A lysine projected from a helix of the target, a bacterial metal-binding protein, with a glutamate beside it and small hydrophobic side chains nearby. A 124-residue nanobody was modelled against this patch. All structures were predictions, and every reported effect on binding came from computation rather than experiment.

Target sequence: MSSIHGHEVLQMMLASGESWTVASLEAAIRRRFGEEARFHTCSAENLSAAQLVAFLEKKGKFIAREEGLTTAENKICRH

Starting nanobody: DVQLVESGGGLVQPGGSLRLSCAYSGSTYRINIMDWYRQAPGKERELVAGIIFGTGDIADSTNYADSVKGRFTISRDSAKNTVYLQMNSLKPEDTAVYYCNAFQLLKYGSYEYWGQGTQVTVSS

Co-folded model of the target and the binder:
């Protein structure tokens, strides 16, 4: 089972230009990468879409705006 | 609101073991992540171990600082609303105040909570 790096989710958010709720982001991740997809980061592995979103939010990878969550290039972690 | 209470700290000799507990209570819906941090005198607070909660058939995901891998294990008992840090092969450099941290991701916001800390002293 291949694992998708959380960087790819941040890149999806950047490319879309959209703002997200937690729910709409989780849904978009499942649509883009598959319902059964698993994710990893530099420090965490075997994450569901929901686990990844919570982890990225805690790590400060999202920018909270009135219209929802976005991200920026400088938020991407390569560790 | 979420309340976190750490326990299990103490004085131990090098090579010894301790098990820390963090009991969480209150508005615990959608707690997603619980972490252990530590802070030694004159040092910045550092992440020691984290557990990202799974639901249903999704397993929890754990992560560790390099300095503790293989020696420390984070786990939880959801029936007891408690997260544990098993610390084995303790070294003097593990001496610190250990803090429990909870992260709650809700539909319209996120919240972070800290315990009061428990002292761990590894004395040679």
């Amino acid at each position: 089972m291949s694992s998708i790096h959380g960087h790819e989710v941040l890149q999806m958010m950047l490319a879309s230009g959209e703002s997200w709720t937690v729910a709409s982001l989780e849904a978009a991740i499942r649509r883009r990468f598959g319902e059964e997809a698993r994710f990893h980061t530099c420090s965490a592995e075997n994450l569901s879409a929901a686990q990844l979103v919570a982890f990225l939010e805690k790590k400060g990878k999202f920018i909270a705006r009135e219209e929802g969550l976005t991200t920026a290039e400088n938020k991407i972690c390569r560790h | 609101d979420v309340q976190l209470v750490e326990s299990g700290g103490g004085l131990v000799q090098p090579g010894g073991s301790l098990r820390l507990s963090c009991a969480y209570s209150g508005s615990t819906y959608r707690i997603n992540i619980m972490d252990w941090y530590r802070q030694a005198p004159g040092k910045e607070r550092e992440l020691v171990a984290g557990i990202i909660f799974g639901t249903g058939d999704i397993a929890d995901s754990t992560n560790y600082a390099d300095s503790v891998k293989g020696r420390f294990t984070i786990s939880r008992d959801s029936a007891k609303n408690t997260v544990y840090l098993q610390m084995n092969s303790l070294k003097p450099e593990d001496t610190a105040v250990y803090y429990c941290n909870a992260f709650q991701l809700l539909k319209y916001g996120s919240y972070e909570y800290w315990g009061q800390g428990t002292q761990v002293t590894v004395s040679s």

Numbering ran sequentially along each chain, without an antibody scheme. At the start, the target's Lys58 met the binder's Asp35, Asn101, Ile33 and Phe103. CDR2 lay against the target's Gln51, while CDR3 covered its Val22, Val53, Ala54 and Glu57. Each round mutated the template, meaning the best design so far, beginning with this one.

## Round 1

I58G, A59L and L105V together underperformed the template in silico. In CDR2, Gly58 lost the isoleucine's packing on the target's Ser48, while Leu59 kept the backbone hydrogen bond to target Gln51. In CDR3, Leu105 had reached the target's Val22, Val53, Ala54 and Glu57, but the shorter valine reached only Ala54. Reduced packing was a plausible cause.

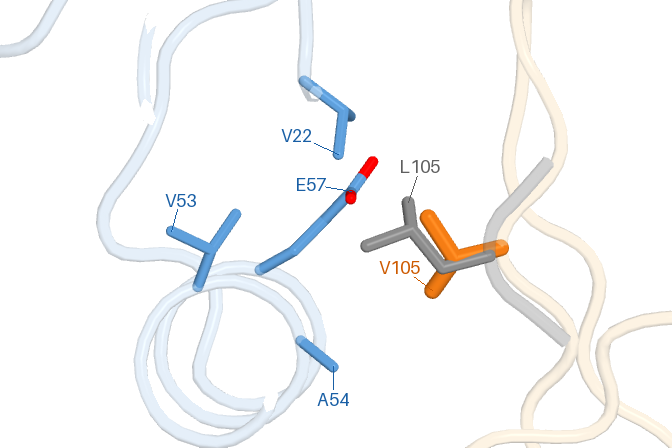
L105V beside target Val22, Val53, Ala54 and Glu57, with the old side chain gray, the new one orange and target residues blue. Each close-up shows one of several predicted models, with close polar atoms joined by dashes; the text counts only contacts that most of the models share.

## Round 2

With F103H and L105F in CDR3, the design underperformed badly in silico, and no reliable pose emerged. Phe103 had rested on the target's Glu57 and Lys58. Histidine made that position more polar, while phenylalanine put a rigid ring on the neighbouring hydrophobic patch. Either could have disturbed the fit.

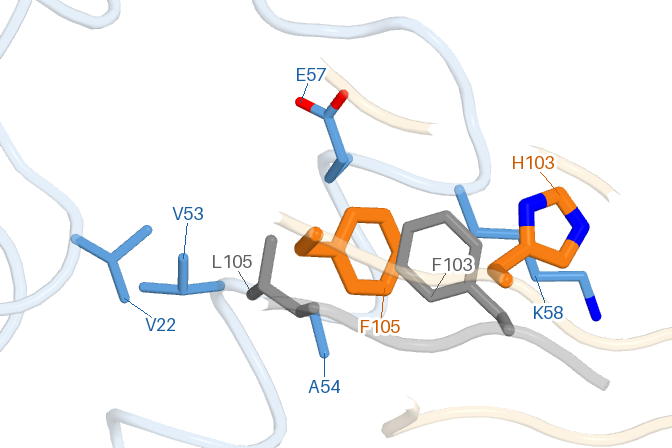
L105F and F103H with target Val22, Val53, Ala54, Glu57 and Lys58.

## Round 3

N101V, F103V and S110R fell far below the template in silico. The complex was too uncertain to read, but the binder's Asn101 and Ser110 had hydrogen-bonded to the target's Lys58 and Glu57, respectively. Valine could not replace the first bond, and arginine, although opposite in charge to Glu57, may have been too long to replace the second.

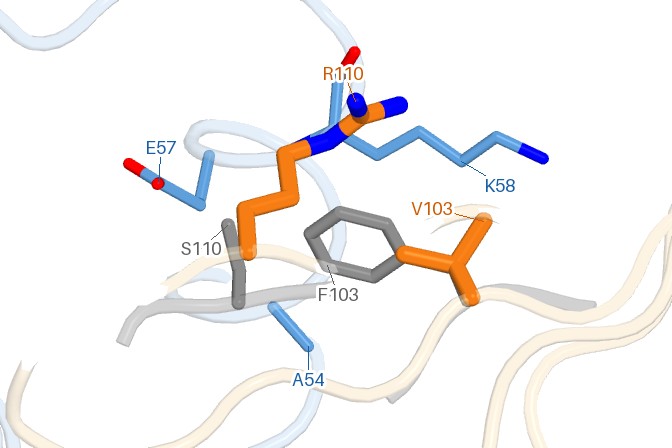
S110R and F103V overlaid on the template's pose, near target Ala54, Glu57 and Lys58.

## Round 4

Three tyrosines, I33Y, G54Y and L106Y, underperformed by a wide margin in silico and left the binder's placement unresolved. Ile33 in CDR1 had nestled against the target's Ala54, Phe55 and Lys58, where a large ring might not have fitted. The binder's Gly54 and Leu106 had only grazed the target.

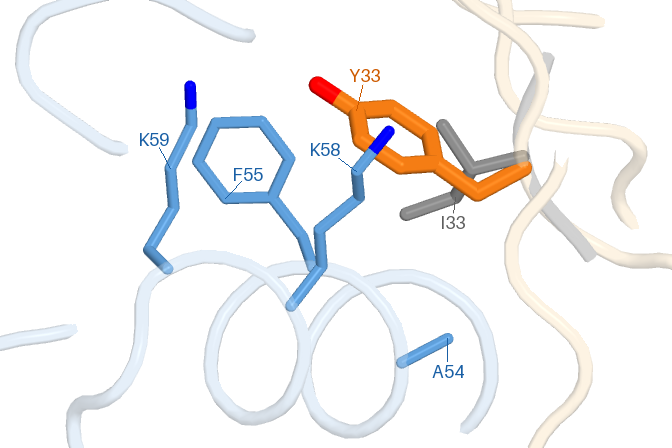
I33Y superimposed on the template's pose, with target Ala54, Phe55, Lys58 and Lys59.

## Round 5

The pair D35N and F53N substantially underperformed in silico, without a dependable model of the complex. Asn35 kept the aspartate's shape but lacked the charge behind its salt bridge to the target's Lys58. The binder's Phe53 had bonded to target Gln51 through its backbone, which asparagine could in principle also do, so the lost charge was the likelier cause.

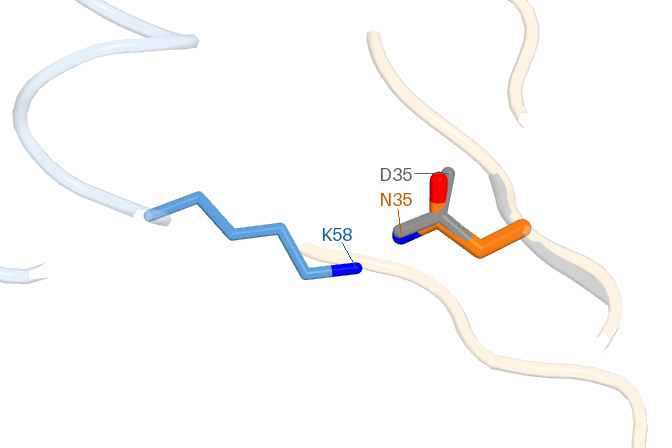
D35N placed on the template's pose, next to target Lys58.

## Round 6

G54S with L105F also underperformed heavily in silico, and the docking was uncertain. Phenylalanine at binder position 105 had now accompanied two large losses, suggesting a poor fit where leucine had covered the target's Val22 and Ala54. However, serine could also have restricted a CDR2 backbone shape that relied on glycine.

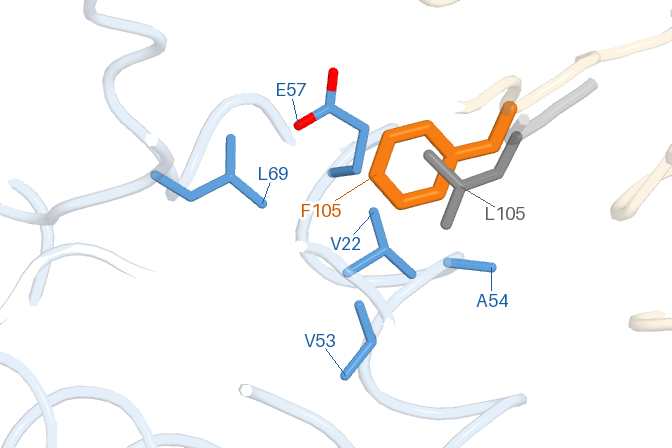
L105F among target Val22, Val53, Ala54, Glu57 and Leu69.

## Round 7

D35T and L106I left the design far behind the template in silico, with no trustworthy pose. Exchanging leucine for isoleucine was a mild change at a position that had only brushed the target's Val22. Suspicion therefore fell on neutral Thr35, which could not form the salt bridge to target Lys58.

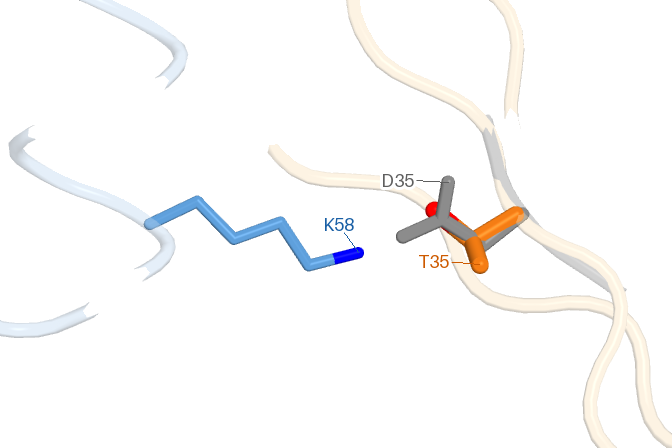
D35T overlaid on the template's pose, facing target Lys58.

## Round 8

I58D and L105M outperformed the template in silico, and both were carried forward. The binder's Ile58 had simply packed on the target's Ser48, whereas Asp58 hydrogen-bonded to it and formed a salt bridge with target Arg38. An acid appeared to suit this polar edge.

Flexible Met105 kept the leucine's contacts with the target's Val22, Ala54 and Glu57, though not Val53. Further along CDR3, Lys107 and Tyr108 settled on target Thr21, and Lys107 made a backbone-to-backbone hydrogen bond with Val22. The gain could not be assigned to either mutation alone.

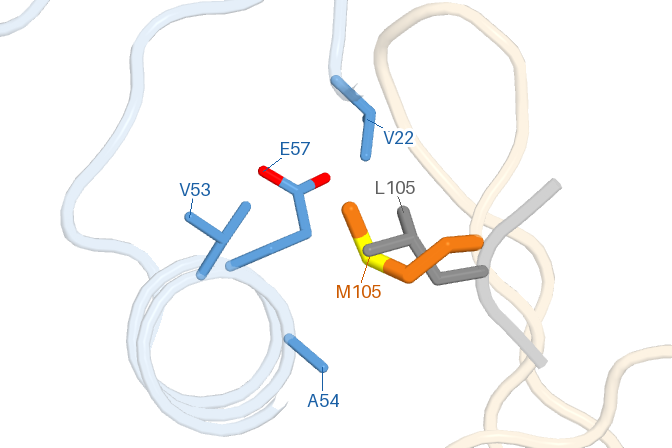
L105M against target Val22, Val53, Ala54 and Glu57.

## Round 9

Against the new template, I52L and S110L underperformed sharply in silico, yielding no credible pose. The binder's Ile52 had packed on the target's Gln51 and Phe55 and made a backbone hydrogen bond to Gln51, a fit that leucine's different branching may have upset. Leu110 lacked the hydroxyl that had bonded to target Glu57.

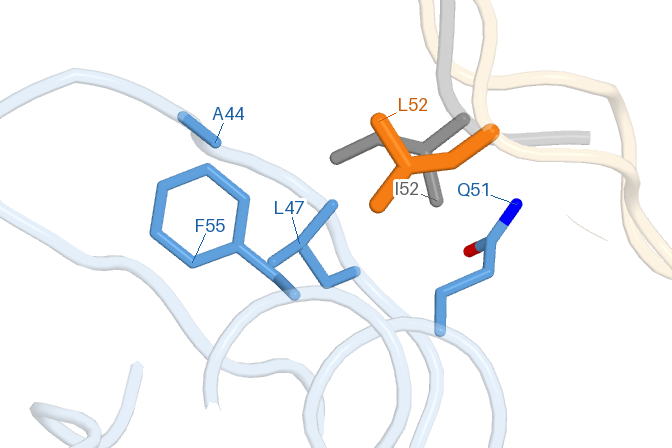
I52L near target Ala44, Leu47, Gln51 and Phe55.

## Round 10

A large drop in silico followed D58L, N101Y and S110F. The binder could not be placed with confidence. All three mutations replaced small polar side chains with bulkier, more hydrophobic ones, probably at the expense of their bonds to the target's Arg38 and Ser48, Lys58, and Glu57, respectively.

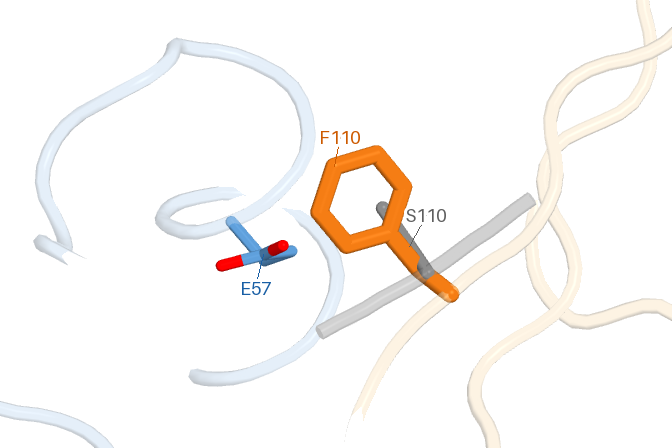
S110F superimposed on the template's pose, beside target Glu57.

## Round 11

F103P plus L106Q underperformed severely in silico, and the interface remained undefined. Proline removed the ring that had lain on the target's Glu57 and Lys58, and may have distorted the CDR3 backbone. Gln106 added polarity at a position with little target contact.

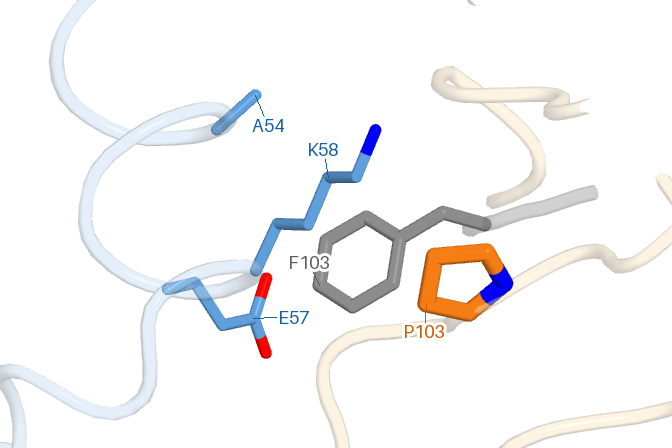
F103P with target Ala54, Glu57 and Lys58.

## Round 12

The combination of I33S, D35Q and M105L greatly underperformed in silico and gave no reliable pose. Leu105 had been compatible with the starting interface, which pointed toward the CDR1 mutations. Serine offered little of Ile33's hydrophobic cover for the target's Ala54, Phe55 and Lys58, and glutamine could not balance the lysine's charge.

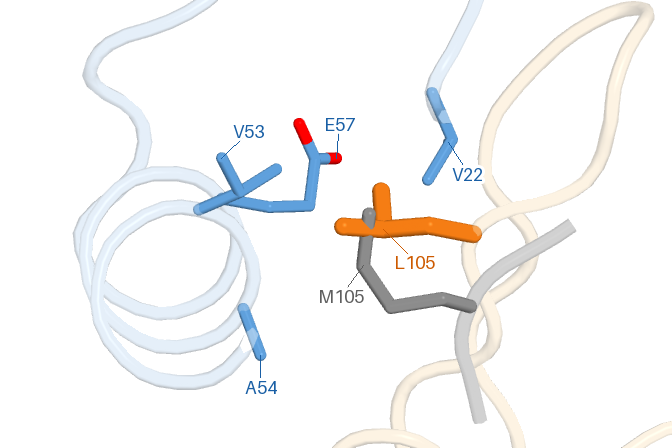
M105L beside target Val22, Val53, Ala54 and Glu57.

## Round 13

M105W, L106S and S110Y underperformed the template by far in silico. Trp105 touched more of the target than methionine had, adding Val53, Phe62 and Leu69, and Ser106 stayed peripheral. But Tyr110 lost the hydrogen bond to target Glu57, and the binder's Lys107 and Tyr108 lost their hold on target Thr21 and Val22. Broader packing at one position apparently did not offset losses along the loop.

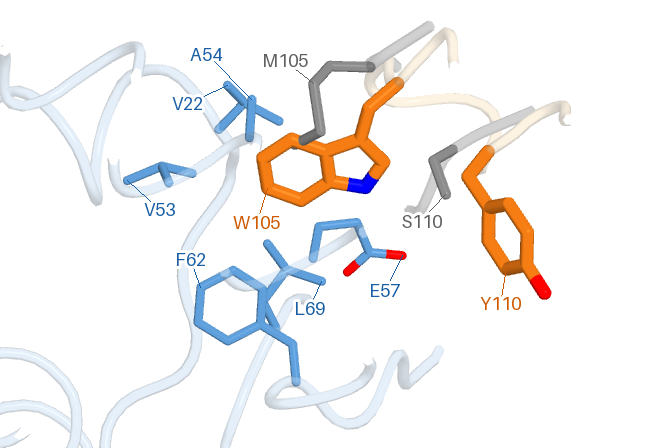
M105W and S110Y with target Val22, Val53, Ala54, Glu57, Phe62 and Leu69.

## Round 14

Two valines, I33V and G54V, underperformed markedly in silico, leaving the pose in doubt. Val33 was one carbon short of the isoleucine that had met the target's Ala54, Phe55 and Lys58. The binder's Gly54 had scarcely touched target Gln51, but a branched side chain there may have strained CDR2.

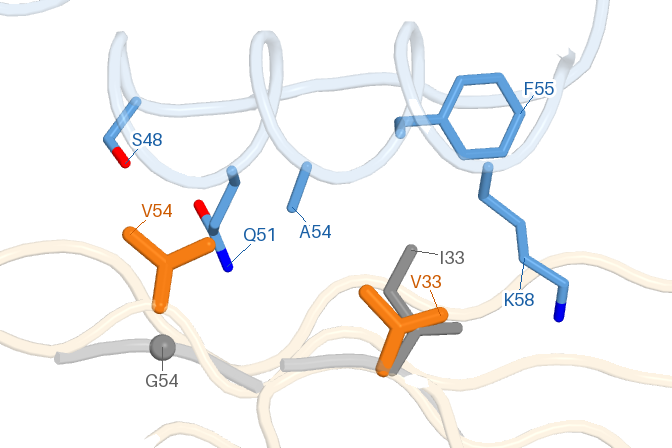
I33V and G54V placed on the template's pose, near target Ser48, Gln51, Ala54, Phe55 and Lys58.

## Round 15

F53L, F103L and L106G together outperformed in silico, and this variant became the template. Leu103 still packed on the target's Lys58 but no longer on Glu57. The binder's framework Tyr37 gained a hydrogen bond to Lys58, and its Ser110 added a backbone hydrogen bond to Glu57.

Meanwhile, Leu53 lost the backbone bond to target Gln51, the binder's Asn32 drew back from target Ala54, and Gly106 remained marginal. The smaller side chains may have let the binder settle better around the two charged residues, although no mutation was tested alone.

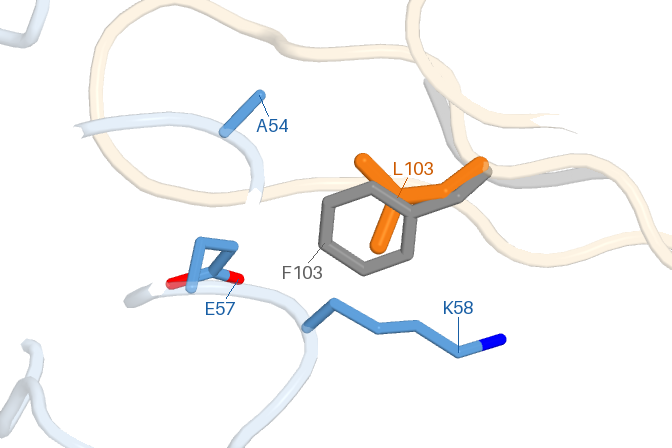
F103L next to target Ala54, Glu57 and Lys58.

## Round 16

In silico, M105L with G109R fell well short of the updated template, a large loss. Met105 had by now reached the target's Val53 as well, and leucine gave up that contact. Arg109 only skimmed target Glu57, forming no salt bridge. The binder's Asn32 returned to target Ala54, but Ser110 lost its backbone bond to Glu57, suggesting that CDR3 had shifted.

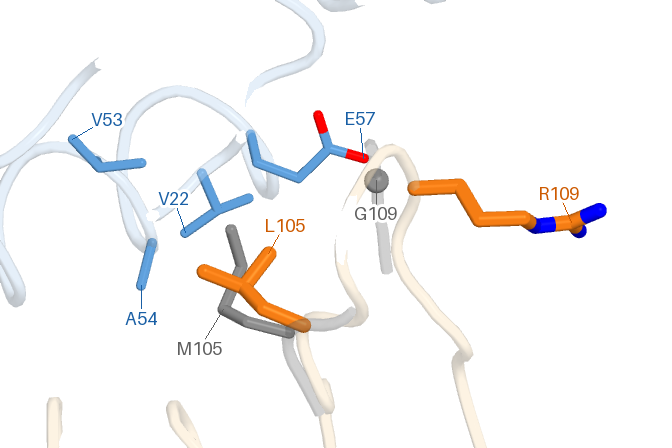
M105L and G109R with target Val22, Val53, Ala54 and Glu57.

## Round 17

N32Y, M105L and G106L strongly underperformed in silico. Tyr32 packed on the target's Ala50 and Ala54, where asparagine had made little contact, but neighbouring Ile33 lost target Phe55. Leu105 lost the target's Val22 and Val53, and Leu106 added no real packing. The new contact seemed a poor exchange for the established ones.

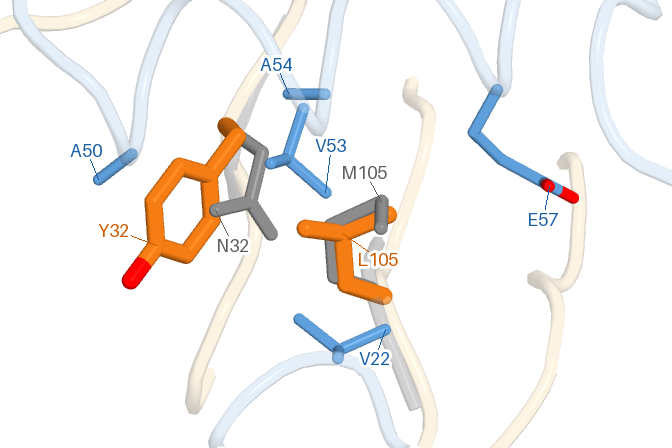
M105L and N32Y among target Val22, Ala50, Val53, Ala54 and Glu57.

## Round 18

With D35T, L103N and S110R, the design underperformed steeply in silico and had no convincing pose. The first two removed the acid and a hydrophobic partner of the target's Lys58. The third put a long side chain where serine had been doubly hydrogen-bonded to target Glu57. Any of them might have explained the loss.

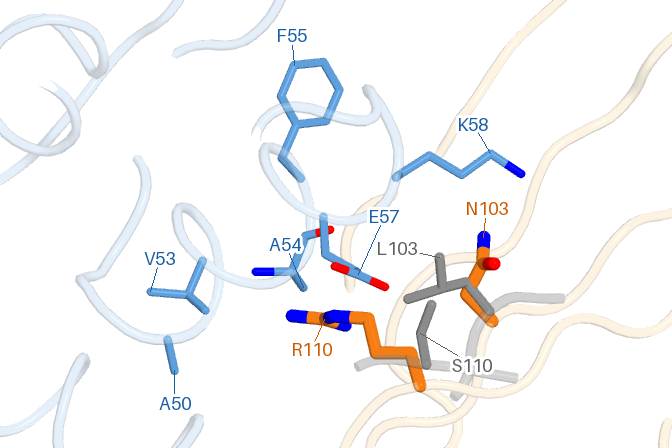
S110R and L103N overlaid on the template's pose, with target Ala50, Val53, Ala54, Phe55, Glu57 and Lys58.

## Round 19

D35G and Y108R underperformed considerably in silico, far enough that the complex could not be modelled reliably. Glycine deleted the carboxylate paired with the target's Lys58. Arginine replaced a ring that had lain on target Thr21 and Gly68, an uncharged surface that offered its charge no obvious partner.

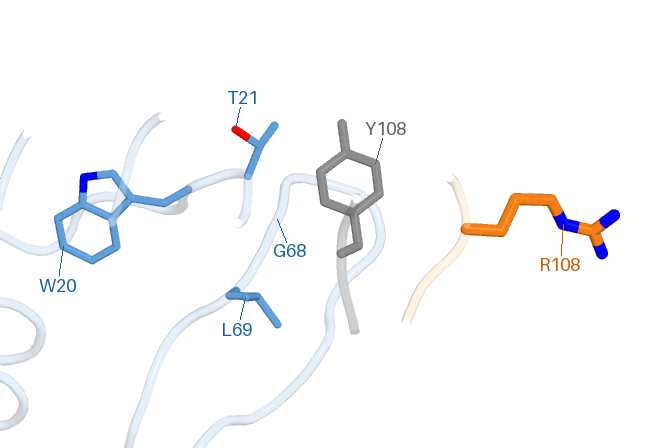
Y108R superimposed on the template's pose, near target Trp20, Thr21, Gly68 and Leu69.

## What the predictions favored

The best design came from round 15 and carried F53L, I58D, F103L, L105M and L106G. It far outperformed the starting nanobody in silico, with a confidently predicted interface.

Final nanobody: DVQLVESGGGLVQPGGSLRLSCAYSGSTYRINIMDWYRQAPGKERELVAGIILGTGDDADSTNYADSVKGRFTISRDSAKNTVYLQMNSLKPEDTAVYYCNALQMGKYGSYEYWGQGTQVTVSS

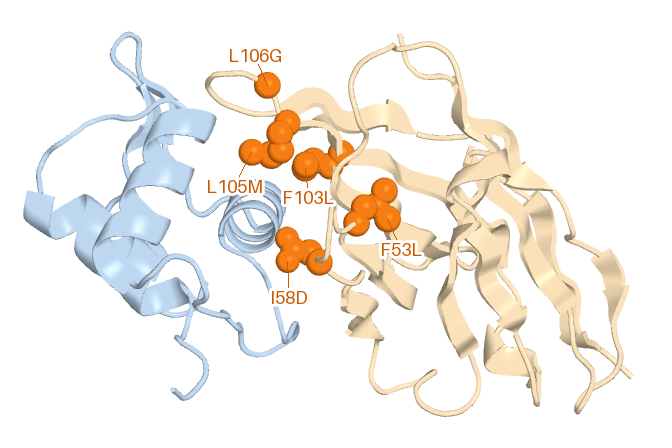
The final complex, with the target pale blue, the binder pale orange and side chains that differ from the start as orange spheres.

The predictions favored surrounding the target's Lys58 with acids (binder Asp35 and Glu112), hydrogen-bond partners (Tyr37 and Asn101) and aliphatic packing (Ile33 and Leu103). Target Glu57 suited a small polar partner, Ser110. Flexible, hydrophobic Met105 covered the target's Val22, Val53 and Ala54, while Lys107 and aromatic Tyr108 held the edge around target Thr21.

On the other side, the models favored an acid at binder position 58 for the target's Arg38 and Ser48, and branched Ile52 against its Gln51 and Phe55. The backbones of binder Ile52 and Ala59 bonded to Gln51, and Ser61 bonded to the backbone of target Glu45.

Since mutations always came in groups, the cautions were inferences. The predictions argued against neutralizing the binder's Asp35, enlarging Ser110, replacing Ile33 or Gly54, and putting aromatic rings at position 105 or polar residues at 103. Added bulk was not favored when it came with the loss of existing hydrogen bonds or packing.